Interviewer: The target is a bacterial nuclear transport factor 2 family protein, with the sequence MKADIRELQQAFDHAELHADTNRLNALLADDFMSIGERGYLLDKRQWIDRHADFAYLSLTTTELDVRRYDRAAIVRCVQRSRATWRGEVMTLTVRLSQVWTELPDGWRLAGIQFSSLDPV

The starting minibinder is SDDDNPFSQVLRSVFDKLKASDLSVAERKAELQERYDALIDFMPPFGTATAEEEAQVRRAAERLLPELAE

Folding the sequences together gives this model.
Amino acid sequence: MKADIRELQQAFDHAELHADTNRLNALLADDFMSIGERGYLLDKRQWIDRHADFAYLSLTTTELDVRRYDRAAIVRCVQRSRATWRGEVMTLTVRLSQVWTELPDGWRLAGIQFSSLDPV
Amino acid sequence: SDDDNPFSQVLRSVFDKLKASDLSVAERKAELQERYDALIDFMPPFGTATAEEEAQVRRAAERLLPELAE
């Protein structure tokens, strides 16, 4: 039974949308890191803890591309969201990549990198 | 425009609420300063925040803080 990377990506989005910290803890690799547009890093704990001040109201993923290698997968997509930061509403659009890897205990999200979309 | 990014819009929304509040000028300035500081700390690791958007937020704060006394 091969893992369905699209289902893993959907589970991650669902956990993010609902700030499901237990599910995020299970989906993220212990050494997970994110890279923001300006090159700053968050580790796994920092990523999960950002939901203390930041919450999605809605999250839509488009342009989903999944490239699967032996024990790795790269996901690329565009996400549009409505979110709050300390009660203030934002609308966000981002292009991102995800690196998923198969570890002995299952598939885990190892990294995310963001890039802003330039309006043309 | 400095208004075209979501982070500057957050700061302006906070400003508008403070301007309409019954807080003193000193309390309004302290609250806007705290929200600005928190926003600036939030933005660099936030995935979509750019250097230009951060600069826009800084310029917006420079204009908005003195306007709370007006």

Designer: Every structure and binding change here is a computed prediction, not an experimental observation.

Interviewer: The first candidate is A38G+E53Q. The binder's A38, in helix 2, packs against target W85, while E53, in helix 3, has no steady contact. How does this alter the interaction?

Designer: The predicted interaction is diminished, so the starting design remains the running best. G38 only grazes target W85 and R86, and Q53 finds no lasting partner. Glycine removes a methyl group from the tryptophan's side and tends to loosen helices, but the paired edits leave the cause uncertain.

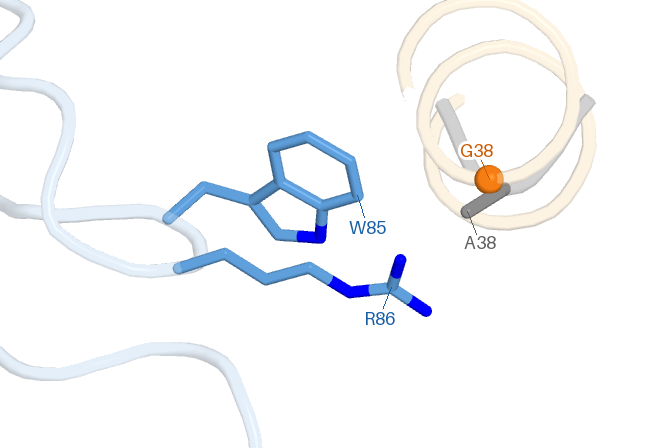
A38G beside target W85 and R86, with the old side chain gray, the new one orange and target residues blue. Each close-up shows one of several predicted models, with close polar atoms joined by dashes; a bond that most other predictions lack is treated as absent in the text.

Interviewer: In P44L+E52R, the binder's P44, in helix 2, rests on target Y40, and E52, in helix 3, has no steady contact. Is the pair likely to strengthen binding?

Designer: Yes, the model says so, and both edits enter the running best. L44 still rests on Y40, while R52 brushes target P119. Leucine may fit the aromatic ring better and restores a backbone NH, though neither edit can be credited separately.

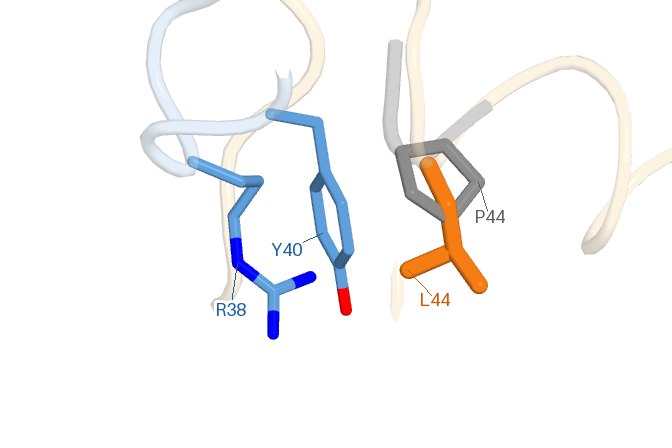
P44L with target R38 and Y40.

Interviewer: The binder's F7, in helix 1, lies against target M90. Would you estimate that F7Y improves, impairs or maintains binding?

Designer: It likely improves it, and Y7 is carried forward. The ring stays on M90. Elsewhere, binder F46 gains target R50 and leaves L92, while binder P45 and A51 lose target L42 and R38, respectively. The added hydroxyl has no clear partner, so the benefit may come from the interface resettling.

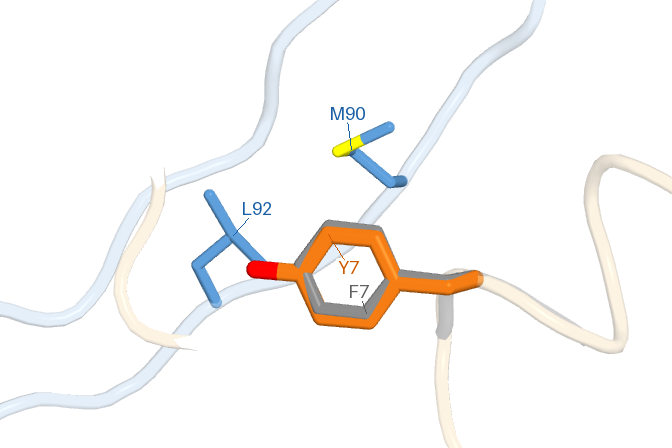
F7Y with target M90 and L92.

Interviewer: Consider V14R+G47I. The binder's V14, in helix 1, packs against target E88, and G47, in the loop after helix 2, skims target G36 and E37. Is this a stronger binder?

Designer: No, it is predicted to be far weaker, and neither edit stays. Yet R14 forms a salt bridge with E88, I47 packs on target F114 and makes a backbone hydrogen bond with E37, and binder R35 reaches target W85. These contacts don't explain the loss. A branched side chain might strain a loop suited to glycine, but either edit could be responsible.

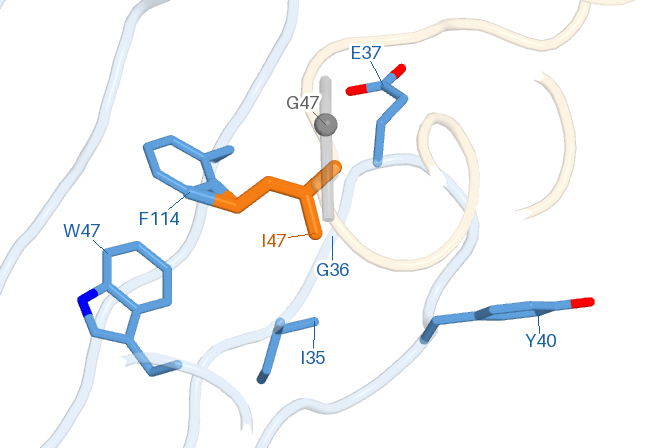
G47I among target I35, G36, E37, Y40, W47 and F114.

Interviewer: Take A38G alone, with the binder's alanine again resting on target W85. What's its effect?

Designer: Negative, by prediction, so alanine stays. G38 makes only glancing contact with target W85 and R86. With the edit isolated, the lost methyl packing or a floppier helix is a plausible cost in this background.

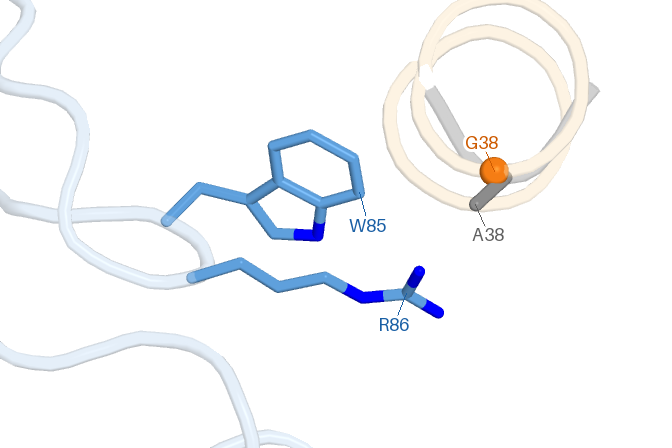
A38G with target W85 and R86.

Interviewer: Its neighbor in helix 2, binder L39, also packs on target W85. What's the verdict on L39I?

Designer: Unfavorable: much weaker predicted binding, and leucine is kept. I39 still meets W85, and binder R35 joins it there, but binder Y7 loses target M90. Isoleucine is equally hydrophobic but branches closer to the backbone, which may disturb how the two helices sit on the target.

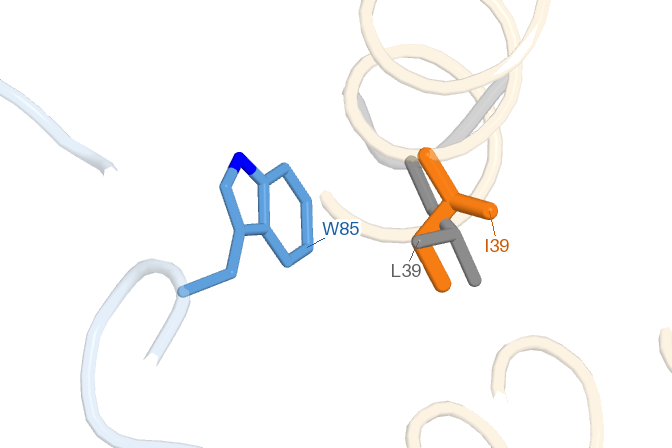
L39I with target W85.

Interviewer: Back in helix 1, binder V14 leans on target E88. How does V14N alter the interaction?

Designer: The modelled interaction is greatly diminished, so valine stays, even though N14 hydrogen-bonds to E88. Both polar replacements tried here pair with that glutamate and fare badly, although arginine came with another edit. I infer that valine's compact, nonpolar packing matters more than an exposed polar bond, which must compete with water.

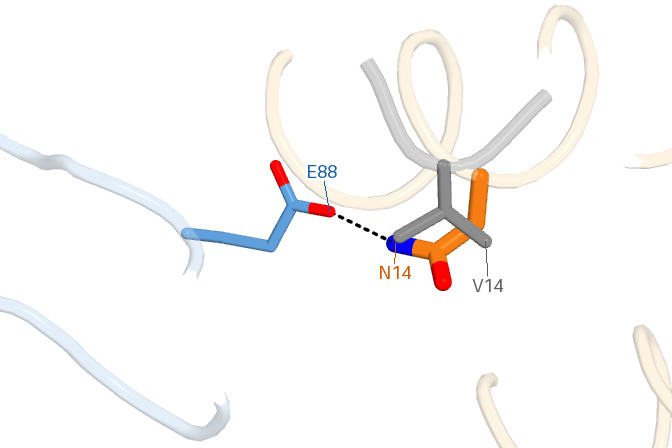
V14N with target E88.

Interviewer: In Y7V+T48I, the binder's Y7 sits on target M90, and its loop residue T48 sits on target V94 and F114. Is that likely to strengthen binding?

Designer: No, it probably weakens it severely, and both edits are dropped. The model cannot place this binder with confidence, so there are no new contacts to trust. Losing the aromatic ring or enlarging the loop residue could each be to blame.

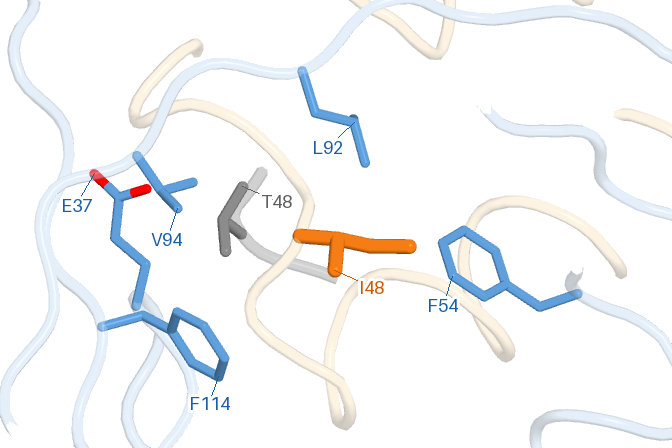
T48I among target E37, F54, L92, V94 and F114.

Interviewer: Now L44M+T50A. The binder's L44 packs against target R38 and Y40, and its loop residue T50 against target E37. Does this improve, impair or maintain binding?

Designer: It likely impairs it badly, leaving the running best unchanged. Again no reliable binding arrangement emerges. Methionine is more flexible than leucine, and alanine lacks threonine's hydroxyl and branching, but their effects can't be separated here.

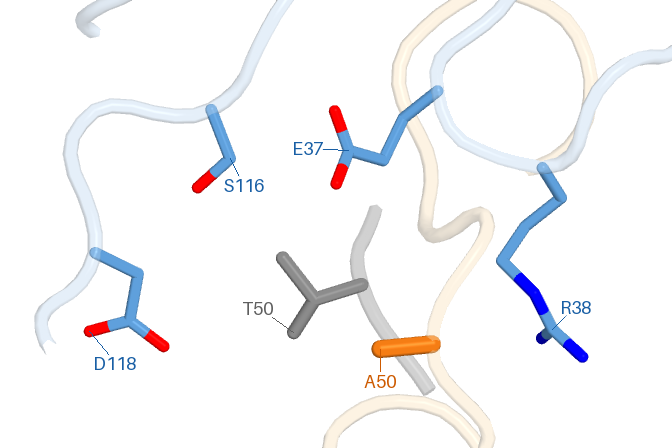
T50A, laid onto the earlier design's pose, with target E37, R38, S116 and D118.

Interviewer: The binder's F42, in helix 2, nestles against target F54, W85 and M90. Is the F42Y variant a stronger binder?

Designer: No, it's computed to be weaker, so phenylalanine stays. Y42 keeps the same neighbors. They form a largely hydrophobic patch, where a hydroxyl probably gives up water without finding a partner. The same chemical change was favored at binder position 7, so the surroundings appear to decide.

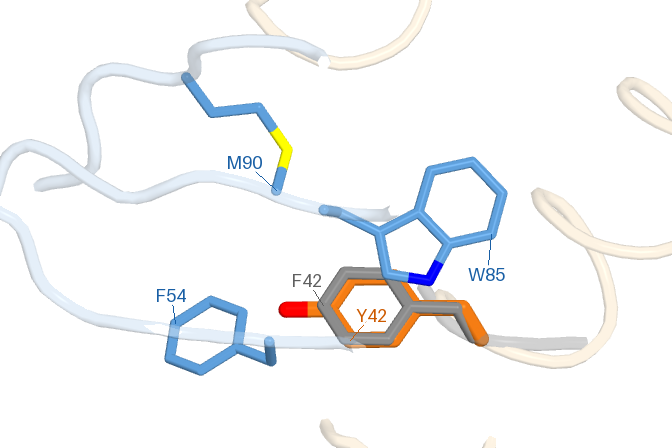
F42Y with target F54, W85 and M90.

Interviewer: T50M changes only the binder's loop threonine that touches target E37. Its effect?

Designer: Negative, and strongly so in the prediction, so T50 is retained. The complex has no dependable pose. Both a smaller and a longer replacement have now accompanied that result, and this one stands alone. Threonine's hydroxyl or branched shape may help hold the loop as it meets the target.

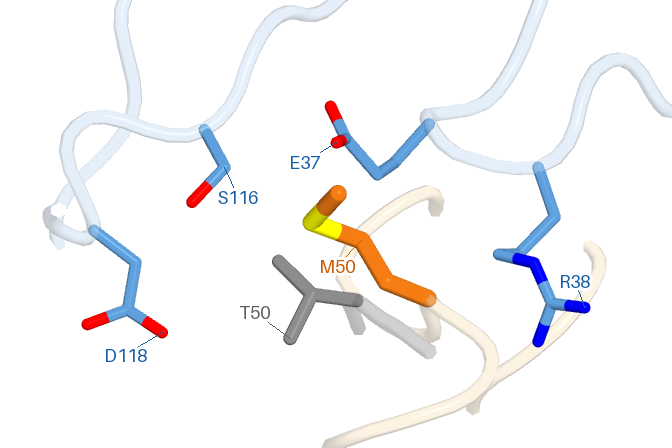
T50M, laid onto the earlier design's pose, with target E37, R38, S116 and D118.

Interviewer: The binder's P45, at the end of helix 2, packs on target Y40. What's the verdict on P45K?

Designer: Favorable: stronger predicted binding, and K45 joins the running best. It packs on Y40 too, so the contacts alone don't explain the gain. Lysine can lay its hydrocarbon stem along a ring while keeping its charge in water, and replacing proline may relax the backbone.

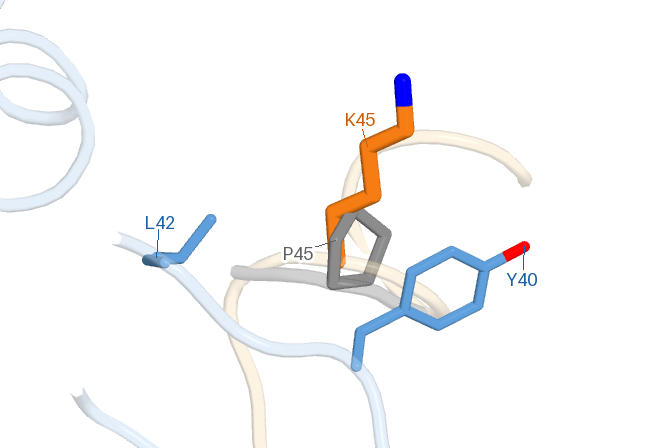
P45K with target Y40 and L42.

Interviewer: The binder's L23, in the loop after helix 1, has no steady contact with the target. How does L23M alter the interaction?

Designer: It leaves the predicted interaction essentially unaltered, and the edit isn't adopted. M23 doesn't engage the target either, as one might expect from a conservative swap away from the interface.

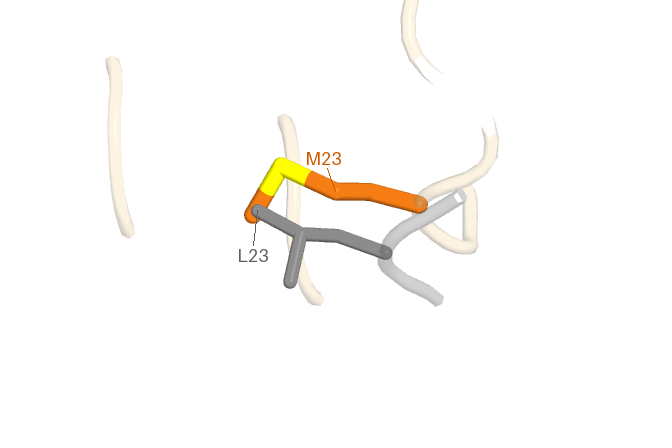
L23M, with no target residue close enough to be drawn.

Interviewer: In helix 3, the binder's E54 forms a salt bridge with target R38. Is E54K likely to strengthen binding?

Designer: No, it probably weakens it greatly, so glutamate stays. K54 has no steady partner, binder L44 loses R38, and binder Y7 loses its contact with target L92. Reversing the charge removes an attraction and puts a positive group near arginine, which plausibly unsettles the wider interface.

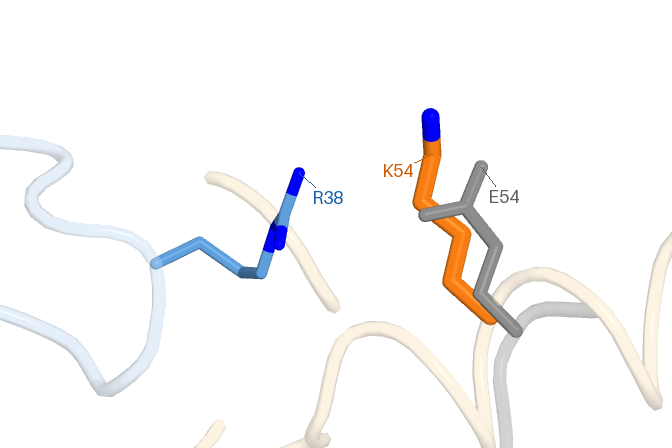
E54K with target R38.

Interviewer: V14R+L39W changes the binder's valine against target E88 and its leucine against target W85. Does it improve, impair or maintain binding?

Designer: It likely impairs it heavily, and neither edit is kept. R14 packs on E88 and forms a salt bridge with it, while W39 touches target W85 and M90. However, binder Y7 loses M90, binder V10 loses W85, and binder R35 moves away from target R86. Tryptophan may crowd out helix 1, but every replacement of V14 so far has accompanied a large loss, so the blame is unresolved.

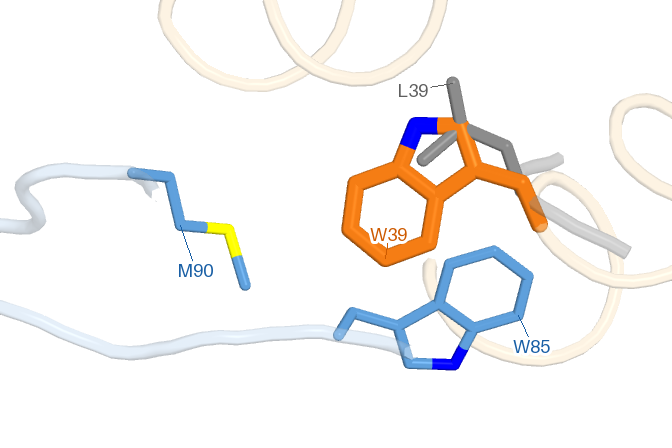
L39W with target W85 and M90.

Interviewer: The binder's K45 lies along target Y40. Is the K45F variant a stronger binder?

Designer: No, the model makes it weaker, and lysine stays. F45 keeps Y40 and adds target L42, so extra hydrophobic contact isn't enough. With lysine favored over both proline and phenylalanine, this position may suit a flexible side chain with a water-friendly tip.

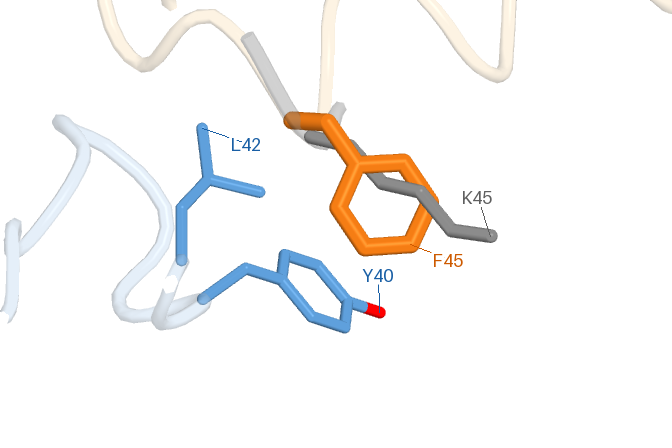
K45F with target Y40 and L42.

Interviewer: A38G comes up again, now alongside K45, with the binder's alanine still on target W85. Its effect?

Designer: Neutral, in this prediction, and alanine is retained. G38 again just brushes target W85 and R86. Binder T48 loses target F114, while binder R35 no longer sits near the like-charged R86. Those changes might offset each other. The earlier penalty seems to depend on the background, or to be less certain than it looked.

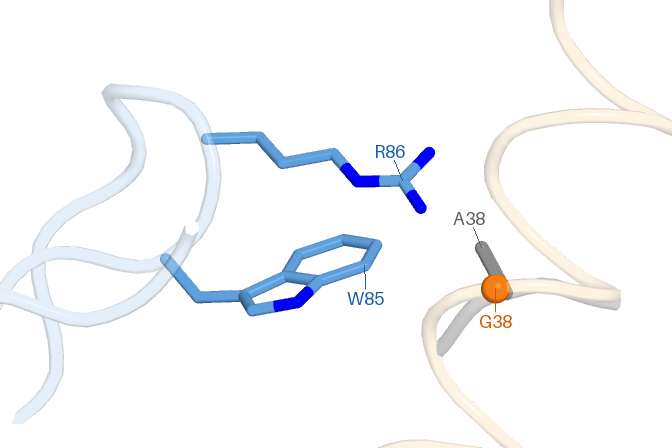
A38G in the K45 background, with target W85 and R86.

Interviewer: The binder's E34, in helix 2, forms a salt bridge with target R86. What's the verdict on E34D?

Designer: Indifferent: no real predicted change, so E34 stays. The shorter aspartate has no steady contact, and binder R35 again ends up away from R86. Either the bridge contributes little, or relief from that repulsion compensates for its loss.

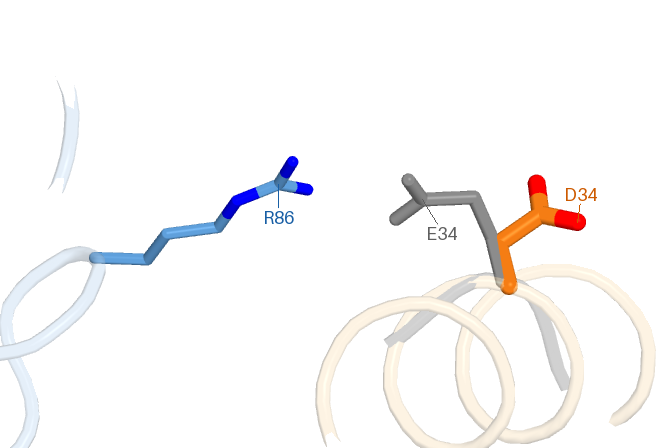
E34D with target R86.

Interviewer: Which design is best overall?

Designer: The one carrying F7Y+P44L+P45K+E52R. It has a confidently modelled interface and is predicted to bind far better than the start. Its sequence is SDDDNPYSQVLRSVFDKLKASDLSVAERKAELQERYDALIDFMLKFGTATAREEAQVRRAAERLLPELAE

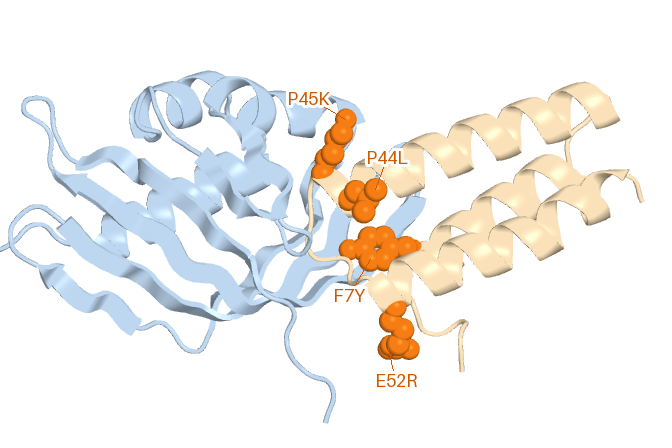
The whole final complex, with the target pale blue, the binder pale orange and the side chains that differ from the start as orange spheres.

Interviewer: What does this target want from a binder?

Designer: The predictions favor well-fitted hydrophobic packing around target F54, W85, M90 and L92. On the binder, that means tyrosine at 7, leucine at 39 and phenylalanine at 42, supported by V10 and, less critically, A38. Beside target E88, they favor nonpolar valine at binder position 14, with S13 and K17 supplying the polar contacts.

Around target R38 and Y40, they favor the binder's acidic E54 and flexible K45, together with L44, whose gain is shared with R52. The binder's loop fares best as it began, with F46 on target L42 and R50, G47 bonding to the backbone of target E37, T48 on target V94 and F114, and threonine at 50, though only that last position was changed alone.

The predictions argue against polar residues at binder position 14, isoleucine at 39, a hydroxyl at 42, phenylalanine at 45, replacing T50 and a positive charge at 54. Several candidates gain contacts yet lose predicted affinity, so a new contact seems worthwhile only when the surrounding fit survives.